# A nanobody against ribonuclease VapC: design review

The nanobody covers a surface of Rhodospirillales ribonuclease VapC made up of the N-terminus, neighbouring strands and loops, and parts of helices. Exposed backbone and hydrophobic side chains lie here alongside an aspartate and an arginine.

Target sequence: MSARIVDASVAVRWFFPEPGREEALGILRSASFLAAPDLIVPEVCNVAWKKVRLGQARPDQAMDISRRLRGFFADLAPSPTIAPRAVEIALEIGHPVYDCFYVALAEQRSLPLTTADRRLAARLAGTAYKGLVQPLGCQPLG

Starting nanobody (VHH): QVQLQESGGGLVQAGGSLRLSCAASGSTFGIKLMGWYRQAPGKQREFVAISGGSKIGYAGSVKGRFTISRDNAKNTVYLQMNSLEPEDTAVYYCNVFQGASAYWGQGTQVTVSA

The two are predicted to dock like this:
Amino acid sequence: MSARIVDASVAVRWFFPEPGREEALGILRSASFLAAPDLIVPEVCNVAWKKVRLGQARPDQAMDISRRLRGFFADLAPSPTIAPRAVEIALEIGHPVYDCFYVALAEQRSLPLTTADRRLAARLAGTAYKGLVQPLGCQPLG
Amino acid sequence: QVQLQESGGGLVQAGGSLRLSCAASGSTFGIKLMGWYRQAPGKQREFVAISGGSKIGYAGSVKGRFTISRDNAKNTVYLQMNSLEPEDTAVYYCNVFQGASAYWGQGTQVTVSA
């Protein structure tokens, strides 16, 4: 599958040495169509800012991320257009709404959501949304 | 409002080729994503291919056999289907996304005989 939704947990691994980085880079190399809610941009930027505050990244790295992240995506869907469905899902499964924007977009586009967030993947596995999620490291390359 | 009209479906023997077309009309400003989905009898609608400008995605089952292309001047998306297999038998739907709004065509039947 060369088209997928990714969340901030995958995108963070493109820039930082987190466990699963090689799998996340594999998605970037093999997928030719990436999508996400546009809220992925402030999410990843906030992670970069936190890493600078902790001495784990340079300020110029955070600035580079802020400029380059958009270019990886064919579709940065406007979060306001996703929000009503994201809230419905969040209320249904009892999960924080930020993650449910990604689930809602995956549903709307009929594309798999890849996540490195084990808690999100585990939460979805017990719901009607389990077929939308592919945990990082569980999909074939290419 | 966006209206979509598919054409090019039909009956073909395994190994054959078909070319689907889908013309968008109406309020087409701001359409960026155009794609193809399919639904076989008794199955859920599944993704086939999508084009968003220079970026193109395919389902794994069709990659290397199917090619999506666009004529932006005509607001038309195409699906060239080569090396067709009986498992490709489905109603093929054209779709566009204008923001979060999805517009769907009526579908065109593709039947691949063994």
């Amino acid at each position: 599958m060369s088209a997928r939704i990714v969340d901030a947990s995958v995108a963070v691994r493109w820039f930082f040495p987190e466990p699963g980085r090689e799998e996340a880079l594999g998605i970037l190399r093999s997928a030719s169509f990436l999508a996400a809610p546009d809220l992925i941009v402030p999410e990843v930027c906030n992670v970069a800012w936190k890493k600078v505050r902790l001495g784990q990244a340079r300020p110029d790295q955070a600035m580079d991320i802020s400029r380059r992240l958009r270019g990886f995506f064919a579709d940065l869907a406007p979060s306001p257009t996703i929000a009503p469905r994201a809230v419905e899902i969040a209320l249904e499964i009892g999960h924080p709404v930020y993650d449910c924007f990604y689930v809602a977009l995956a549903e709307q586009r009929s594309l798999p959501l890849t996540t490195a967030d084990r808690r999100l993947a585990a939460r979805l596995a017990g719901t009607a949304y389990k077929g939308l999620v592919q945990p990082l490291g569980c999909q074939p390359l290419g | 409002q966006v209206q979509l009209q598919e054409s090019g479906g039909g009956l073909v023997q395994a190994g054959g080729s078909l070319r689907l077309s889908c013309a968008a009309s109406g309020s087409t400003f701001g359409i960026k994503l155009m794609g193809w989905y399919r639904q076989a009898p008794g199955k859920q609608r599944e993704f086939v291919a999508i084009s968003g400008g220079s970026k193109i995605g395919y389902a794994g089952s069709v990659k290397g056999r199917f090619t999506i292309s666009r004529d932006n001047a005509k607001n038309t998306v195409y699906l060239q289907m080569n090396s067709l297999e009986p498992e490709d038998t489905a109603v093929y739907y054209c779709n566009v996304f204008q923001g979060a709004s999805a517009y769907w065509g009526q579908g065109t039947q593709v039947t691949v005989s063994a």

Every binding outcome here is computed from predicted structures, and nothing is measured. Numbering is sequential along each chain, with no antibody scheme. Each mutant is compared with the parent, meaning the best design so far.

## Lys32Arg

The Lys32Arg mutant's predicted affinity rises above the parent's. In CDR1, the lysine hydrogen-bonds to the backbone of target Ala74, whereas the arginine keeps the positive charge but has no steady partner. The contacts do not explain the gain. Arg32 is carried forward.

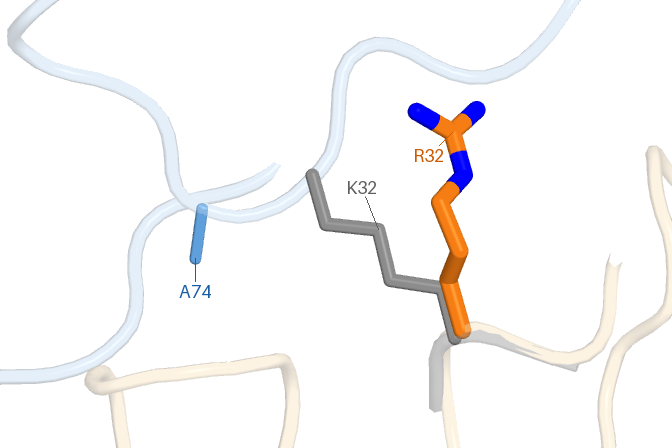
Lys32Arg beside target Ala74, with the old side chain in gray, the new one in orange and the target in blue. Dashes in these pictures mark polar contacts in a single prediction; the text counts only contacts that most of the models share.

## Phe29Ser

The change Phe29Ser brings a predicted decline in binding and is dropped. Neither side chain at this CDR1 position holds a target contact, so the cause may be indirect, perhaps through the shape of the loop.

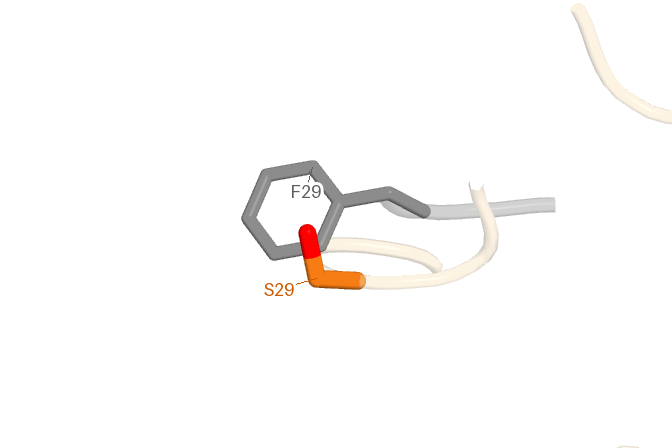
Phe29Ser, with no target residue near enough to draw.

## Lys55Met and Tyr58Trp

With Lys55Met and Tyr58Trp, the modelled hold on the target is far weaker. In the parent's CDR2, Lys55 rests against target Ala74, and Tyr58 makes backbone hydrogen bonds with target Ser2. The mutant cannot be placed reliably, and either change could be responsible. Neither is kept.

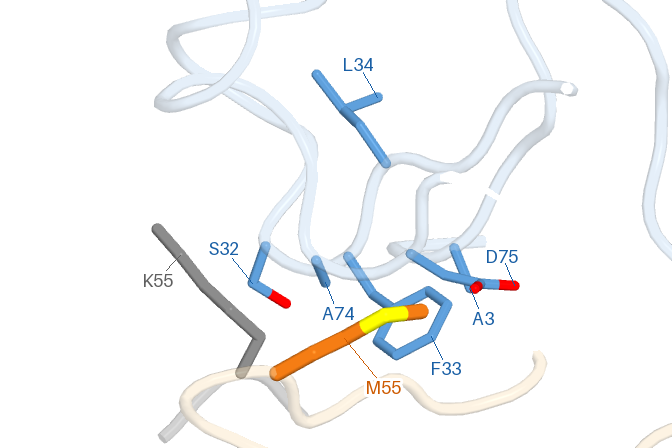
Lys55Met overlaid on the parent's pose, with target Ala3, Ser32, Phe33, Leu34, Ala74 and Asp75.

## Leu33Phe

Relative to the parent, Leu33Phe makes the computed interaction much weaker. Binder Leu33, in CDR1, fits against target Phe33 and Asp75, and its replacement leaves no dependable binding geometry. A rigid ring may be too large for this space. Leucine stays.

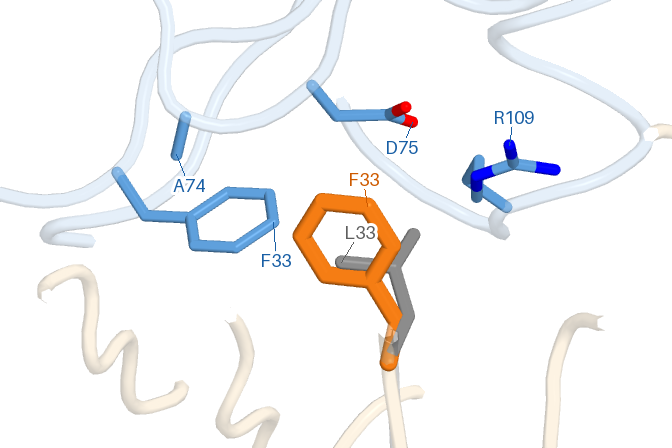
Leu33Phe overlaid on the parent's pose, with target Phe33, Ala74, Asp75 and Arg109.

## Tyr58Ala

With Tyr58Ala in place, the binder is predicted to fall far short of the parent. Tyrosine bonds to target Ser2 through its backbone, which alanine also has, yet the mutant finds no clear position on the target. The large side chain may help keep this stretch of CDR2 aligned, and it is retained.

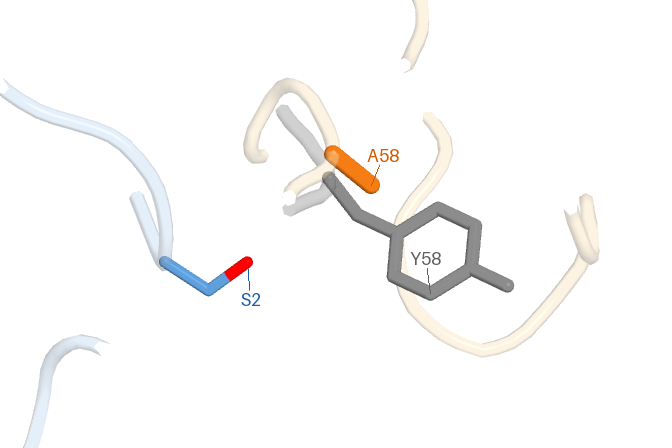
Tyr58Ala beside target Ser2.

## Ala59Met

Against the parent, the Ala59Met mutant loses heavily on predicted affinity and is discarded. Binder Ala59, in CDR2, sits against target Met1, and with methionine the complex becomes uncertain. The longer side chain plausibly crowds the target's N-terminus.

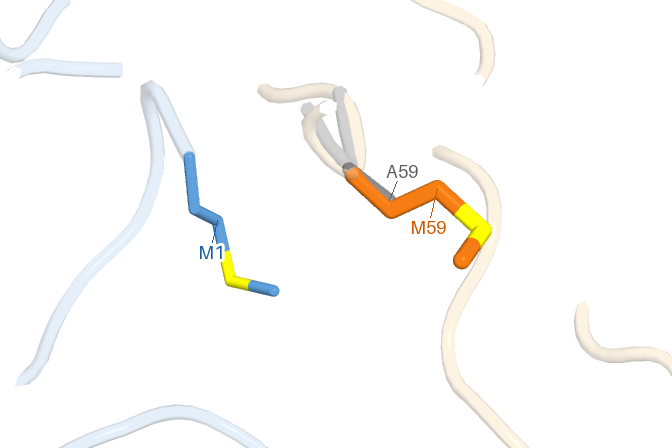
Ala59Met beside target Met1.

## Lys55His and Ala100Trp

With Lys55His and Ala100Trp, expected affinity sinks far below the parent's. Binder Lys55 lies against target Ala74, and Ala100 in CDR3 against target Thr81, but the mutant has no trustworthy arrangement to compare. Rings may fit poorly at either site, though the effects cannot be separated. The parent stands.

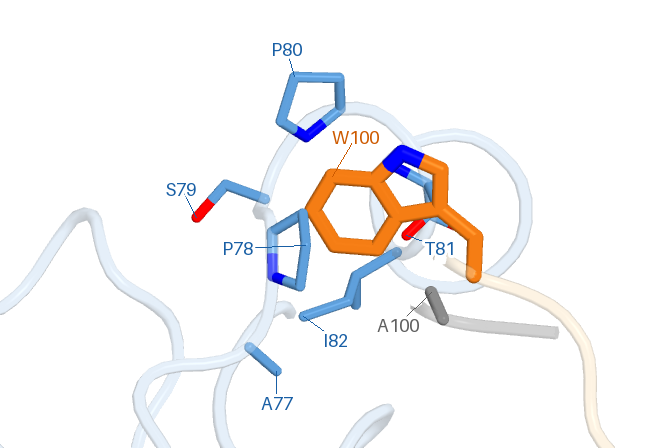
Ala100Trp overlaid on the parent's pose, with target residues Ala77 through Ile82.

## Phe97Glu

The change Phe97Glu improves predicted binding. In CDR3, a ring leaning on target Arg109 gives way to a carboxylate that forms a salt bridge with it. Binder Arg32 now meets target Pro78 and approaches the like charge of target Arg109, while binder Ala100 loses its packing against target Thr81. The new charge pair probably outweighs these costs and may ease the repulsion between the arginines. Glu97 is carried forward.

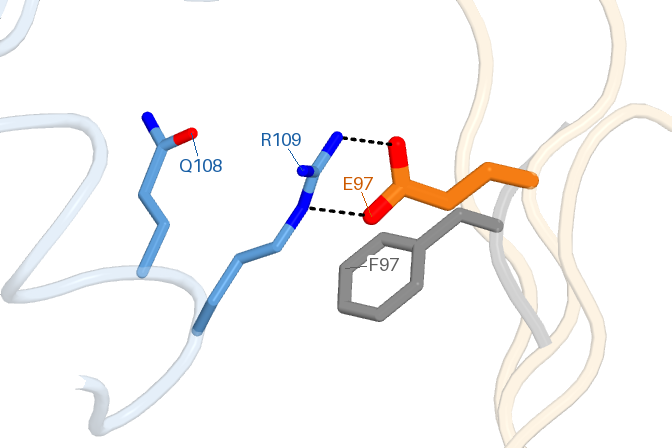
Phe97Glu with target Gln108 and Arg109.

## Phe29Ser and Ile56Thr

In the mutant with Phe29Ser and Ile56Thr, the modelled hold on the target is stronger. Binder position 29 still has no steady contact, CDR2 Thr56 keeps isoleucine's backbone hydrogen bond to target Ser32, and binder Ala100 again meets target Thr81. Phe29Ser alone is unfavorable on an earlier parent, which hints that the smaller, polar threonine helps, but no mutant isolates it. Both changes are kept.

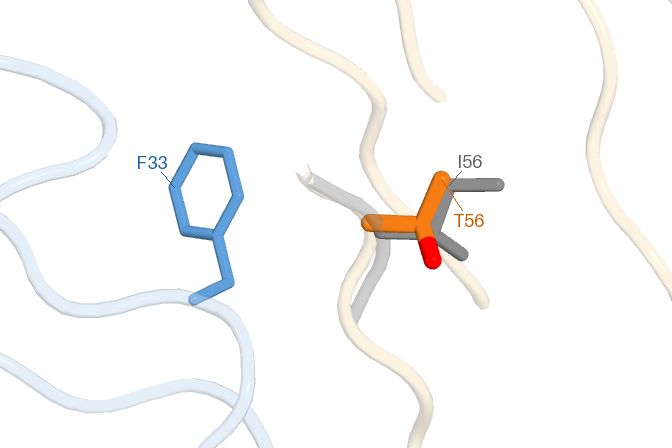
Ile56Thr beside target Phe33.

## Gly52Tyr and Ala100Tyr

Together, Gly52Tyr and Ala100Tyr make the predicted interaction far weaker than the parent's. Binder Gly52, in CDR2, only grazes target Phe33 and Ala74, while Ala100 rests on target Thr81. With the tyrosines, no convincing complex emerges, possibly because one or both sites lack room. Both changes are dropped.

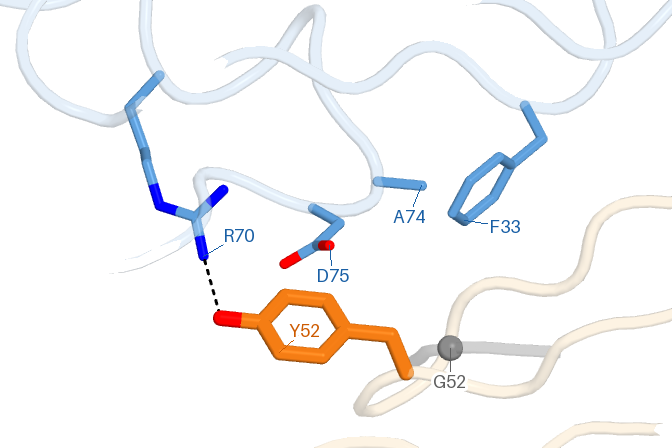
Gly52Tyr with target Phe33, Arg70, Ala74 and Asp75.

## Thr56Asp and Tyr58Leu

With Thr56Asp and Tyr58Leu in place, the binder is expected to underperform the parent. Asp56 preserves the backbone bond to target Ser32. Leu58 still bonds to target Ser2 but loses tyrosine's backbone-to-backbone pairing with it. That loss may explain the decline, despite a new hydrogen bond from binder Lys55 to the backbone of target Gly71, although the aspartate could also contribute. Neither change is kept.

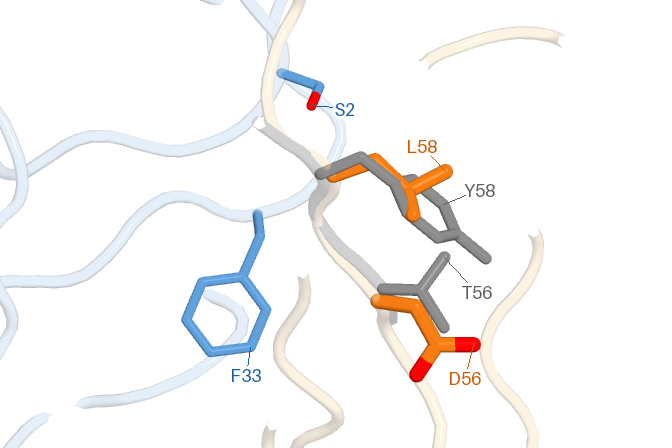
Tyr58Leu and Thr56Asp with target Ser2 and Phe33.

## Arg32Gln and Tyr58Leu

The mutant with Arg32Gln and Tyr58Leu loses to the parent by a wide margin in computed affinity. In this parent, binder Arg32 forms a salt bridge with target Asp75 and lies against Pro78, while binder Tyr58 pairs with target Ser2. The mutant's placement is unresolved. Since Leu58 allows a defined complex alongside Asp56, losing the arginine's charge plausibly adds to the damage. The parent stands.

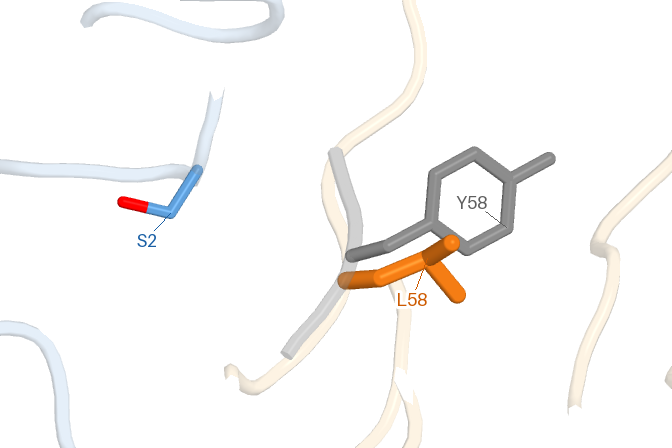
Tyr58Leu beside target Ser2.

## Ser54Gly and Gly99Glu

With Ser54Gly and Gly99Glu, predicted affinity climbs above the parent's. Before and after, CDR2 position 54 has no lasting contact, and CDR3 position 99 only brushes target Pro78 and Thr81. Elsewhere, binder Ala59 gains packing against target Met1, and binder Ala100 loses it against target Thr81. The binder may settle a little differently, but the contacts single out neither change. Both are carried forward.

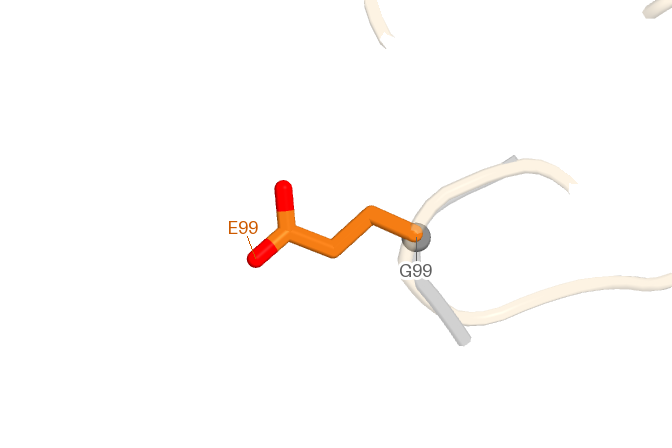
Gly99Glu, with no target residue near enough to draw.

## Glu97Phe

The reversion Glu97Phe brings a decline in predicted binding. The ring lies against target Gln108 and Arg109, but the salt bridge to Arg109 is gone. This supports the inference that an opposite charge suits this arginine better than a hydrophobic contact does. Glu97 stays.

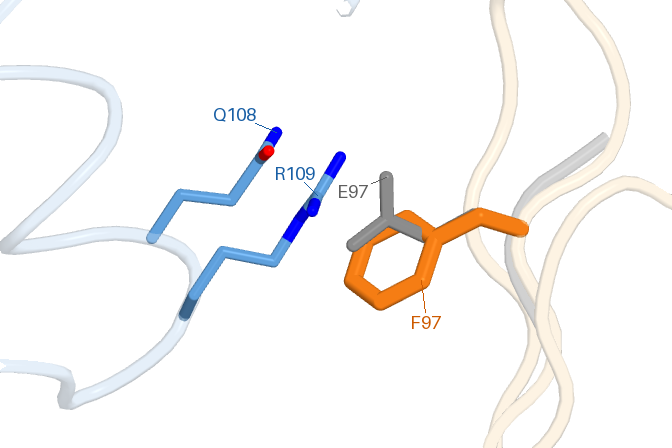
Glu97Phe with target Gln108 and Arg109.

## Arg32Asp and Leu33Asn

In the mutant with Arg32Asp and Leu33Asn, the computed hold on the target is far weaker, and no reliable complex forms. Aspartate would bring a like charge to target Asp75 in place of a salt bridge, and asparagine would replace leucine's hydrophobic contact with target Phe33 by a polar one. Either could be costly, and both are dropped.

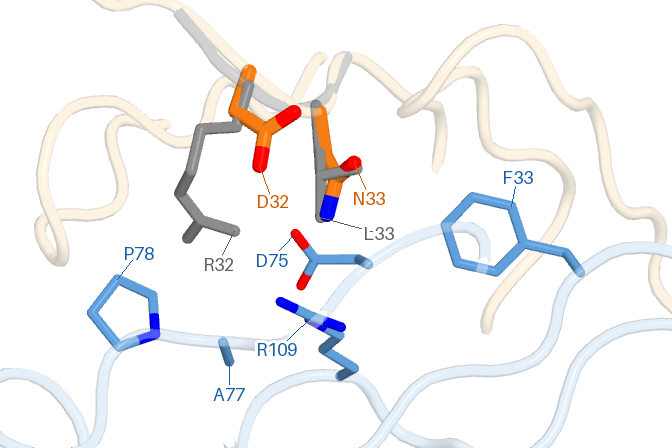
Arg32Asp and Leu33Asn overlaid on the parent's pose, with target Phe33, Asp75, Ala77, Pro78 and Arg109.

## Arg32Gly and Ala100Pro

Relative to the parent, Arg32Gly with Ala100Pro greatly weakens the predicted interaction and leaves the binder's orientation in doubt. Glycine has no side chain to reach target Asp75 or Pro78. Proline may distort CDR3 where alanine only skims target Thr81. Their shares of the loss are unknown, and neither is kept.

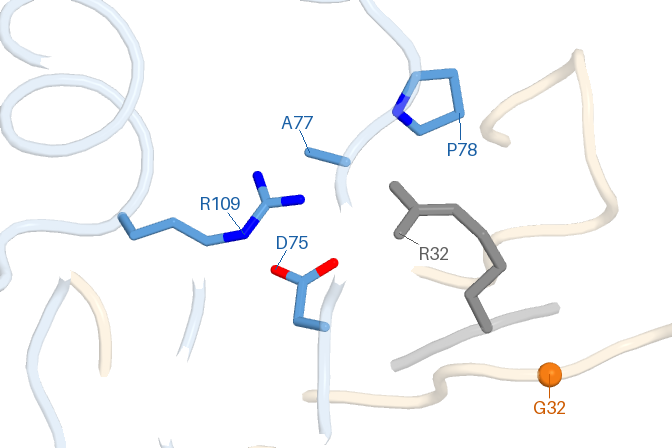
Arg32Gly with target Asp75, Ala77, Pro78 and Arg109.

## Arg32Trp

With Arg32Trp in place, the binder is predicted to do far worse than the parent, with no well-defined fit. This single change shows that position 32 matters by itself. Tryptophan might cover target Pro78, but it cannot form a salt bridge with target Asp75 and may be too broad for the site. Arginine stays.

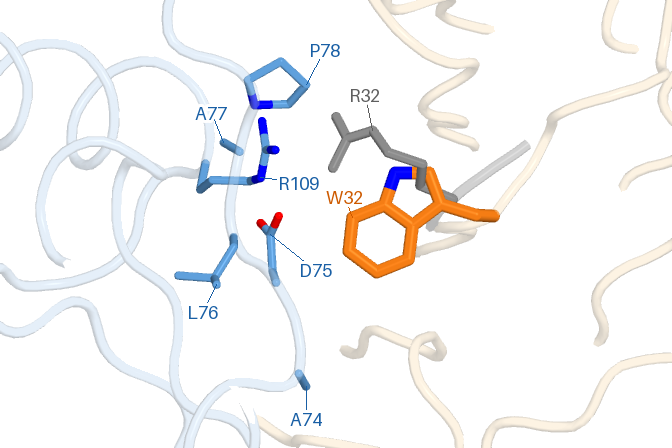
Arg32Trp with target Ala74 through Pro78 and Arg109.

## Gly53Met and Thr56Ile

Against the parent, the mutant with Gly53Met and Thr56Ile loses heavily on expected affinity. In CDR2, Met53 presses against target Ala74, which glycine hardly reaches, and Ile56 keeps the backbone bond to target Ser32. Binder Lys55 gains contact with target Phe33, but framework Tyr37 loses its packing against target Arg109. Added bulk from either change may tilt the binder unfavorably. Both are dropped.

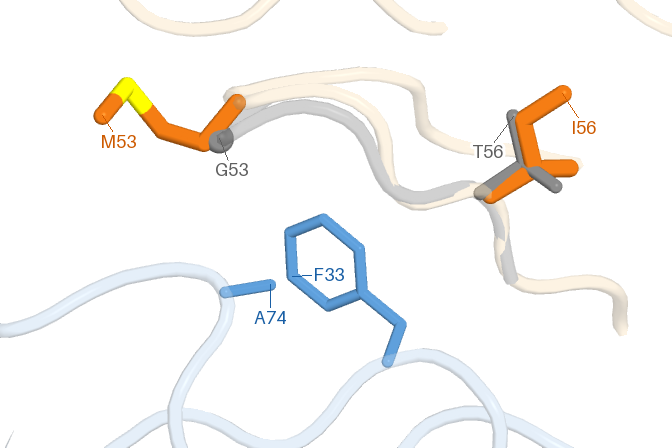
Thr56Ile and Gly53Met with target Phe33 and Ala74.

## The resulting design

The best design carries Phe29Ser, Lys32Arg, Ser54Gly, Ile56Thr, Phe97Glu and Gly99Glu. It is predicted to bind far better than the starting nanobody, and its interface is modelled with confidence.

Final sequence: QVQLQESGGGLVQAGGSLRLSCAASGSTSGIRLMGWYRQAPGKQREFVAISGGGKTGYAGSVKGRFTISRDNAKNTVYLQMNSLEPEDTAVYYCNVEQEASAYWGQGTQVTVSA

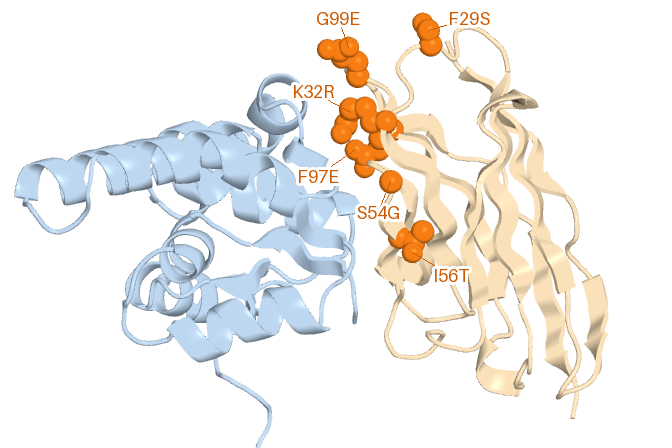
The final complex, with the target in pale blue, the binder in pale orange and side chains that differ from the start as orange spheres.

## What this target wants from a binder

The predictions favor complementary charges: binder Glu97 against target Arg109, and binder Arg32 against target Asp75, with its side chain also resting on Pro78. Beside these, they favor a medium-sized aliphatic residue, Leu33, which joins binder Ile50 in covering target Phe33.

At the target's N-terminus, the preferred binder residues are Tyr58, whose backbone pairs with target Ser2, and a small Ala59 against target Met1. Binder Thr56 bonds through its backbone to target Ser32, and Lys55 lies against target Ala74. The framework contributes too: Phe47 covers target Met1, Ala3, Ser110 and Leu111, and Tyr37 both lies against target Arg109 and hydrogen-bonds to its backbone. No mutant tests binder Tyr37, Phe47 or Ile50.

The predictions argue against neutral or acidic residues at binder position 32, phenylalanine at 33 or 97, alanine at 58 and methionine at 59. They also lean toward keeping positions 52, 53 and 100 small, although that evidence comes only from paired changes.